# Shaping a nanobody against a Moorena DUF4168 protein

The target was a DUF4168 domain-containing protein from an unclassified Moorena, possibly a single domain of it: MVGCSSSPDPDPTAAIPTVASSEVKSQELKNYAKAVLAIDQNRQGVYEDIQELTKDKDKIVPEINCTQVKTIAALRRNIRDLAVNYCNRSKTIAESHDLTISRFNSITVSAQSDQKLQRRIHNELVRLQQN

The starting binder was a 124-residue nanobody: QVQLVESGGSLVQPGGSLRLSCAASGRTSTINAIGWFRQAPGKEREFVAAIRWISGSTNYADSAKGRFTLSRDNTKNTVYLQMNSLKPDDTAVYYCAAEDLYRGLLSLPSYDYWGQGTQVTVSS

This is the structural model for those sequences.
């Protein structure tokens, strides 16, 4: 799970540190974009599996937050197993691209509001698709 | 913020075709996916189709497979839903929605941004 094992607190909702766009060097940005693409490819399949499991009770897939272990623990067992696997694979993918999960999460949170960082990441993702 | 505007809804006869558009503006570099949903009167909103912004990969609800095609204009921030072989059961308001990439990486999907909807009516 992306935030589950890396937090010293029992509730990992503590603020994730942000990083400035200039603190993300060119190679780290490229590694991050590769990890994002690989994680995104995996999550569509996980989303479809969860959607299948929810179709009889709810037509909307529940929101699952890898940094909030308690929200994952509250899910039905079969959905919870898929969510835990997704979060663990995402951590492994980030690490395979030379990012600690803590660093991956900091870049991700920073990109939610930093337009320069968003553009830099977007440009790398587009370049990866052209290959 | 991302803004979405749907267009192209109209009245069409059974067996006919219609193309819906979803134009995205604003902070579009944060978009992970554009999805189409529909809601008929008295029914819950249901998923129709989605396209991943980065890869262009598509997935379809069973009711749409083989009849609907989702595509993206590479030069624009616009997604098209081509609907063929339309049936009265396809009558609904069609909404496009966008999923935020960076929220999705930490959470499994939520569609945070929604268009106003466009009415599709299939009747003789």
């Amino acid at each position: 799970m992306v935030g589950c094992s890396s937090s010293p607190d029992p509730d990992p909702t503590a603020a994730i540190p942000t990083v400035a766009s200039s603190e993300v060097k060119s190679q780290e940005l490229k590694n991050y974009a590769k990890a994002v693409l690989a994680i995104d490819q995996n999550r569509q399949g996980v989303y479809e599996d969860i959607q299948e499991l929810t179709k009889d009770k709810d037509k909307i897939v529940p929101e699952i937050n890898c940094t909030q272990v308690k929200t994952i623990a509250a899910l039905r067992r079969n959905i919870r197993d898929l969510a835990v696997n997704y979060c663990n694979r995402s951590k492994t993918i980030a690490e395979s691209h030379d990012l600690t999960i803590s660093r991956f999460n900091s870049i991700t949170v920073s990109a939610q509001s930093d337009q320069k960082l968003q553009r830099r990441i977007h440009n790398e993702l587009v370049r990866l698709q052209q290959n | 913020q991302v803004q979405l505007v749907e267009s192209g809804g109209s009245l069409v006869q059974p067996g006919g075709s219609l193309r819906l558009s979803c134009a995205a503006s604003g902070r579009t570099s944060t978009i992970n996916a554009i999805g189409w949903f529909r809601q008929a009167p008295g029914k819950e909103r249901e998923f129709v189709a989605a396209i991943r912004w980065i890869s262009g990969s598509t997935n379809y609800a069973d009711s749409a497979k083989g009849r609907f095609t989702l595509s993206r204009d590479n030069t624009k921030n616009t997604v098209y839903l081509q609907m063929n072989s339309l049936k009265p059961d396809d009558t609904a308001v069609y909404y496009c929605a966008a999923e935020d990439l960076y929220r999705g990486l930490l959470s499994l999907p939520s569609y945070d941004y929604w268009g106003q909807g466009t009415q599709v009516t299939v009747s003789s």

The site combined the target's helical stretches around R43, T108 and H122 with a loop running through I64 and C66. All three of the nanobody's binding loops, CDR1, CDR2 and CDR3, reached it. Residues are numbered sequentially along each chain, without an antibody numbering scheme.

The structures and the changes in binding were all computed, and none was measured. Each variant was built on, and compared with, the best design so far, called the current lead. Every swap was made in the binder.

## CDR3 and its CDR2 neighbors

The first variant combined R103P and P109I. Binder R103 had formed a salt bridge with target E63, and P109 had rested on target Y47. The pair was predicted to be damaging. P103 only grazed target Q112, and I109 scarcely reached target R43 and E63. Trading a charge pair and a ring contact for such faint contacts probably explained the loss.

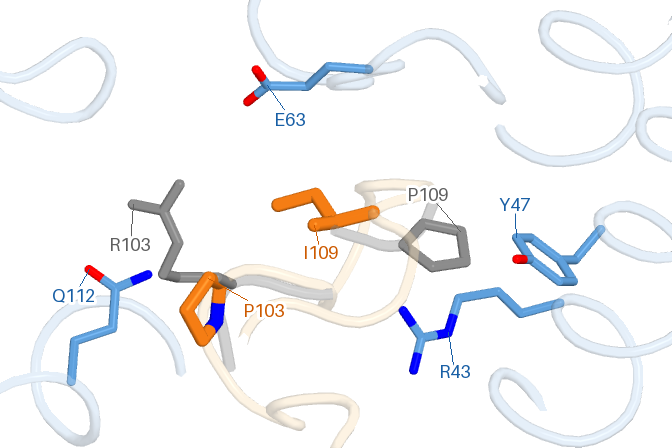
R103P and P109I near target R43, Y47, E63 and Q112, with old side chains in gray, new ones in orange and target residues in blue. Throughout, dashed lines are the polar contacts of just the one model drawn; the text follows the consensus of the predictions, so the two can differ.

L106G removed a side chain that packed on target T108, at a position whose backbone hydrogen-bonded to that of target C66. The swap was predicted to be harmless but brought no clear gain, so the starting design remained the current lead. Glycine kept the backbone bond, suggesting that the leucine side chain was dispensable in this setting.

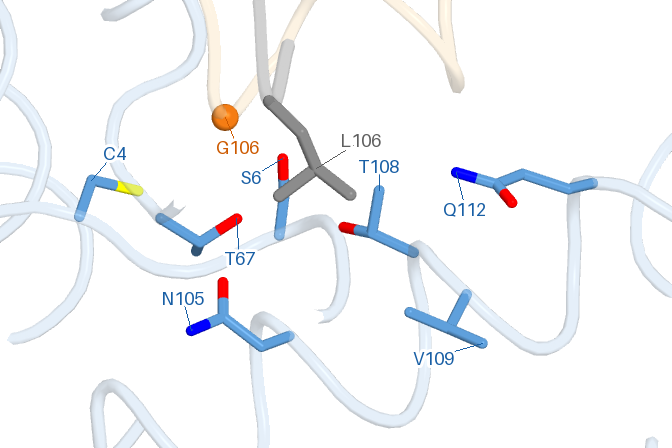
L106G beside target T67, N105, T108 and V109.

Next, L106N was paired with Y102W, which replaced a tyrosine lying against target T108, A111, Q112 and I121. Predicted affinity fell. N106 kept the bond to target C66 and W102 reached target Q118, but neither packed on T108. The larger ring may have fitted less well, although the polar asparagine could also have been responsible.

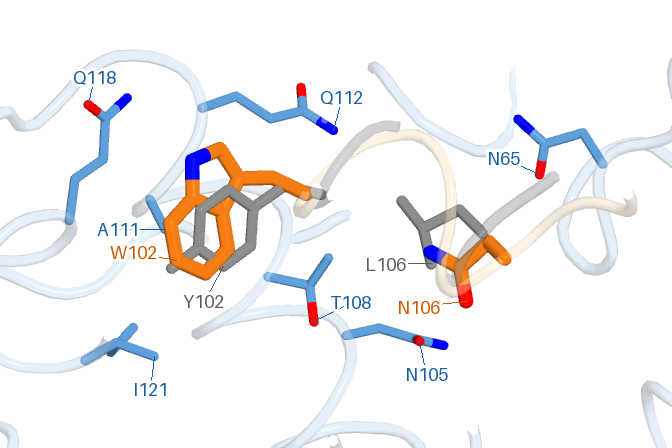
Y102W and L106N among target N105, T108, A111, Q112, Q118 and I121.

Another variant changed the same tyrosine by Y102F and added R52W in CDR2, where arginine had packed on target Q44. This combination was predicted to be advantageous and became the current lead. W52 spread across target R43, Q44 and Y47. F102 retained the tyrosine's partners, added target Q118 and made a backbone hydrogen bond to Q112. Broader aromatic packing plausibly helped, as did removing a positive charge near target R43, but neither swap was tested alone.

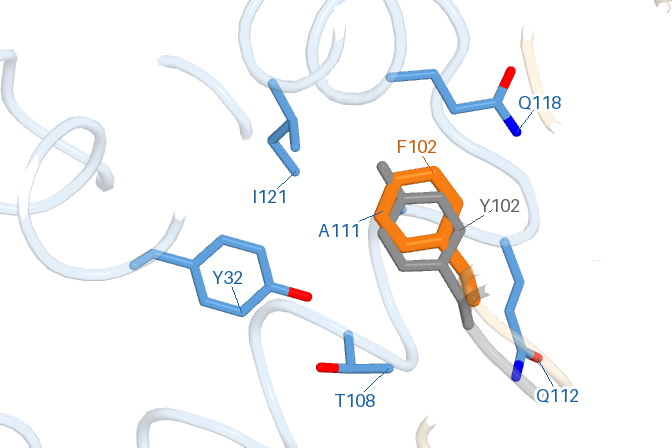
Y102F surrounded by target Y32, T108, A111, Q112, Q118 and I121.

I54E and L105H altered two hydrophobic residues. Binder I54 had touched target L37 and Q129, while L105 had lain on target V36, I39 and T108. Together the swaps were expected to reduce affinity sharply. E54 kept only its packing on Q129, and H105 lost I39 and T108, though it gained a backbone hydrogen bond to target Y86. Polar side chains apparently made poor partners for these largely nonpolar patches.

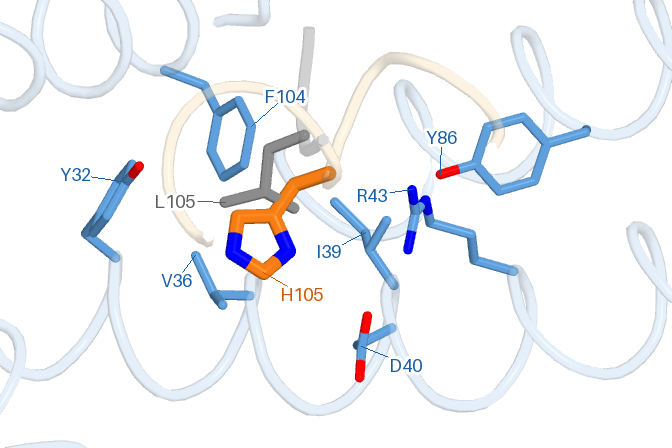
L105H near target V36, I39, D40, R43 and Y86.

G104Y and P109L came next. The glycine's backbone had hydrogen-bonded to target R43, and the proline had packed on target Y47 and V61. The variant was predicted to be severely harmful. Y104 packed on R43 without the hydrogen bond, L109 lost V61, and binder F102 slipped off target T108. Glycine permits unusual backbone angles and proline restricts them, so replacing both may have distorted CDR3.

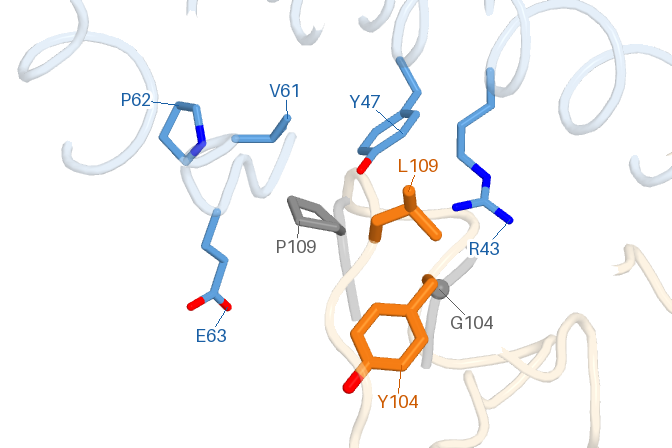
G104Y and P109L facing target R43, Y47, V61 and E63.

W52S and L108V shrank two residues that both touched target R43 and Y47; binder L108 also made a backbone bond to target I64. Affinity was expected to drop. S52 hydrogen-bonded to target D40, while V108 kept the backbone bond and packed on target I64 and Y86. Neither now covered R43 or Y47, a likely cost of the smaller side chains.

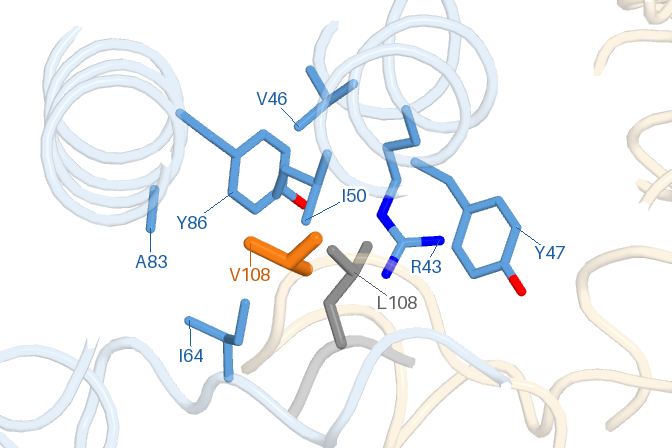
L108V near target R43, V46, Y47, I64 and Y86.

In the current lead, binder L106 packed on target T108 and V109, and S110 merely brushed target Y47. Swapping them by L106V and S110T was predicted to be damaging. V106 bonded to the backbone of target C66 and touched T67 and T108, while T110 found no stable partner. Binder S107 lost its hydrogen bond to target E63, but the contacts offered no clear explanation.

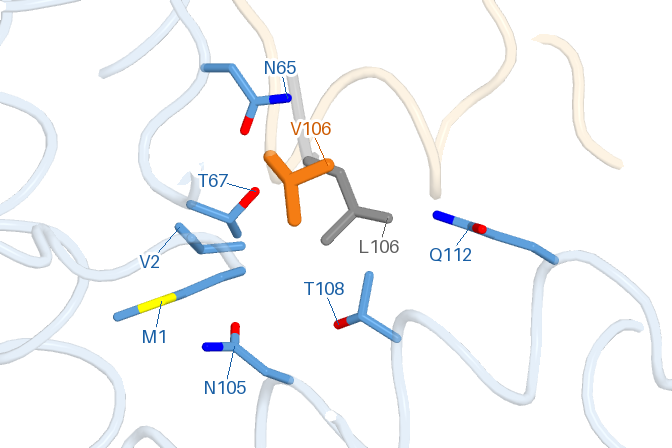
L106V beside target N65, T67, N105 and T108.

W52L and G104N replaced the tryptophan spanning target R43, Q44 and Y47 and the glycine bonded to R43. The prediction was for weaker binding. N104 preserved the backbone bond, but L52 touched only Q44, and binder S55 and N59 lost hydrogen bonds to target Q44 and Q51. Reduced coverage at position 52 was a plausible cause, though the asparagine may have contributed.

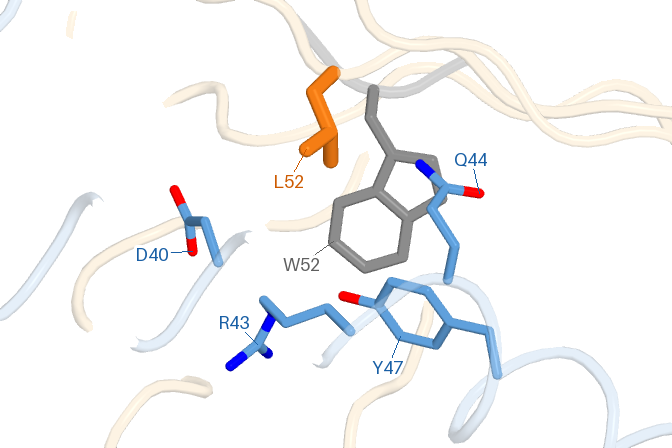
W52L opposite target D40, R43, Q44 and Y47.

## CDR1 and the aromatic contacts

R27K changed a CDR1 arginine resting on target Q115, while F102G removed the ring set among target T108, A111, Q112, Q118 and I121. This variant was predicted to be highly damaging. The binder shifted its pose, K27 made no lasting contact, and G102 barely reached T108 and Q112. The ring had probably served as an anchor, although its removal was not tested alone.

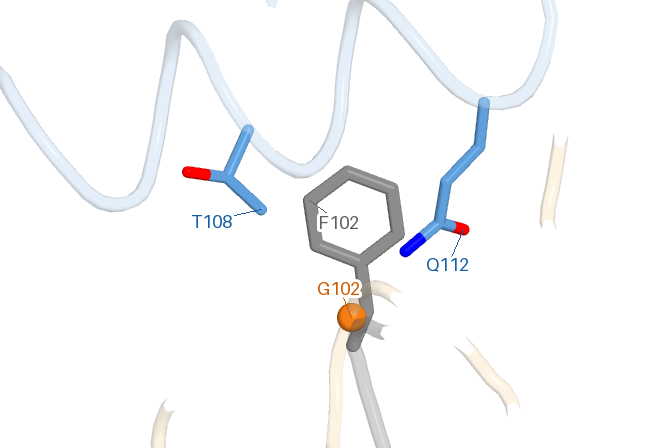
F102G near target T108 and Q112, with the old binder laid onto the new pose.

L106G then returned alongside W52F. The leucine had touched target T108 and V109, and the tryptophan target R43, Q44 and Y47. The two swaps were expected to reduce affinity. G106 made the backbone bond to target C66, and F52 reached only Q44. Because L106G had been tolerated in the starting design, suspicion fell on the smaller ring, though the leucine might have mattered more in this background.

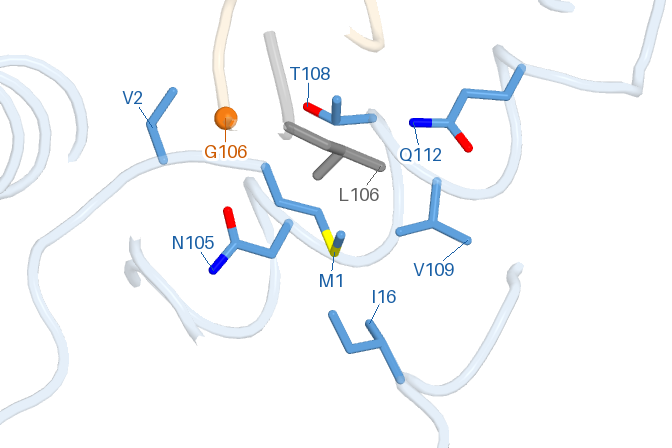
L106G next to target N105, T108, V109 and Q112.

S29D and N32G both lay in CDR1, where the serine had packed on target H122 and the asparagine had hydrogen-bonded to target D40. The pair was predicted to be helpful, and this variant took over as the current lead. D29 formed a salt bridge with target R119 and added a backbone hydrogen bond to H122. G32 gave up D40 and only grazed target R43. The new charge pair may have outweighed the lost bond, or glycine may have eased the loop into place.

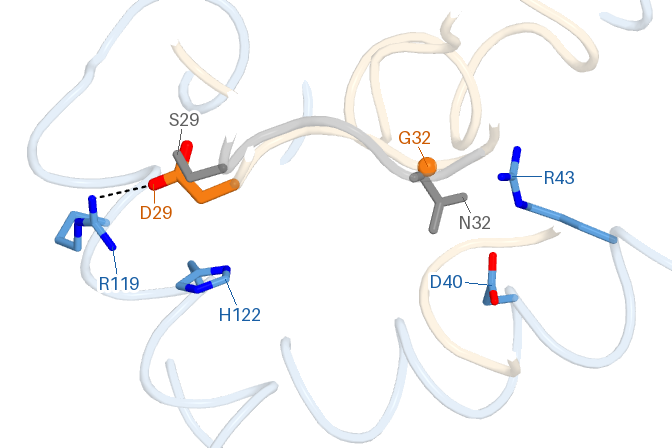
S29D and N32G with target D40, R43, R119 and H122.

## CDR3 along target R43

L108F, made alone, enlarged a residue that packed on target R43 and shared a backbone bond with target I64. It was expected to enhance affinity and was carried forward. F108 kept both interactions and also packed on target V46, Y47, I64 and Y86, so the ring probably filled a hydrophobic hollow more completely. Binder framework residues F47 and D62 also gained hydrogen bonds to the backbone of target D58 and K57, respectively.

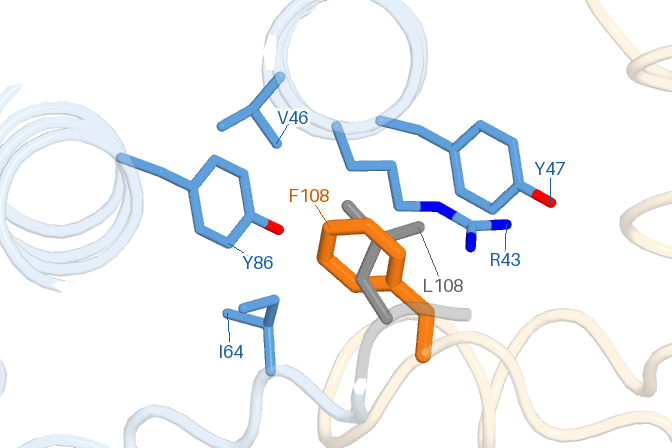
L108F among target R43, V46, Y47, I64 and Y86.

F102L and F108S replaced both CDR3 phenylalanines, one seated around target A111 and I121, the other between target R43 and Y86. A large loss of affinity was predicted. L102 touched only A111, and S108 offered just a hydrogen bond to the backbone of target P62. Neither smaller residue seemed able to reproduce a ring's packing.

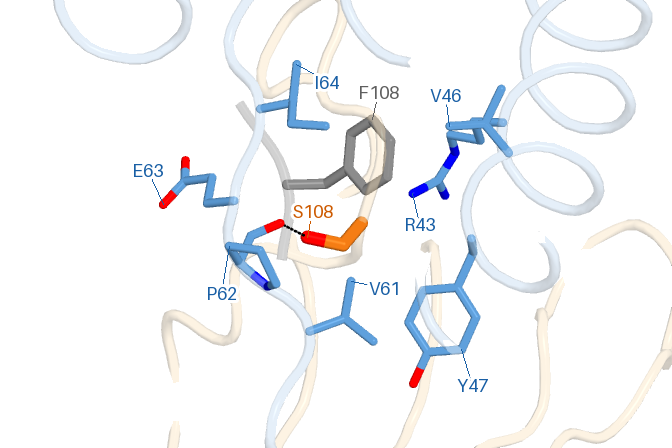
F108S near target R43, Y47, P62 and I64.

G104F put a ring on a binder glycine that now barely met target R43. On its own, this swap was predicted to be very harmful. F104 packed on target D40 and R43, but binder F102 lost packing on target Q112, and D29 lost its backbone bond to target H122. As with tyrosine here, bulk may have disturbed the loop at a cost greater than the added contact could repay.

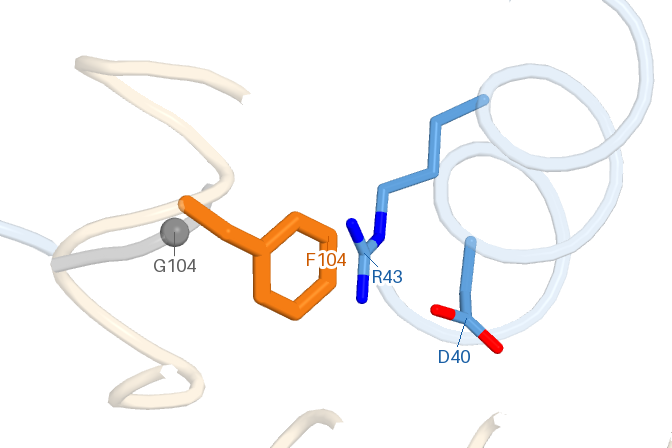
G104F against target D40 and R43.

## The assembled interface

The best design carried S29D, N32G, R52W, Y102F and L108F: QVQLVESGGSLVQPGGSLRLSCAASGRTDTIGAIGWFRQAPGKEREFVAAIWWISGSTNYADSAKGRFTLSRDNTKNTVYLQMNSLKPDDTAVYYCAAEDLFRGLLSFPSYDYWGQGTQVTVSS

It was predicted to bind far better than the starting nanobody, and its interface was modelled with confidence.

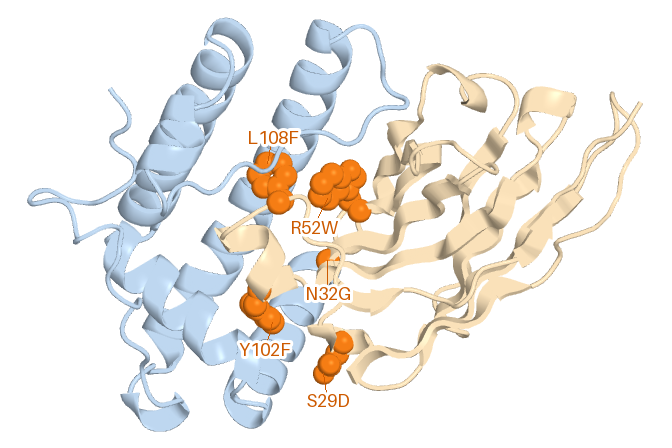
The final complex, with the target in pale blue, the binder in pale orange and the side chains that differ from the start as orange spheres.

The predictions favored aromatic side chains matched to their sites: binder W52 across target R43, Q44 and Y47, F102 between target T108 and I121, and F108 against target V46, Y47, I64 and Y86. Of these, only the gain from F108 was isolated. Around them, the favored designs kept hydrophobic I54 and L105, proline at 109, the salt bridge from binder E99 to target R43, and the backbone bond from position 108 to target I64. D29 with G32 was favored as a pair, although the salt bridge to target R119 did not persist in the final model.

The predictions argued against shrinking the aromatic residues or making positions 54 and 105 polar, though that evidence came from paired swaps. The clearest single thing to avoid was a bulky ring at binder position 104, where glycine was preferred.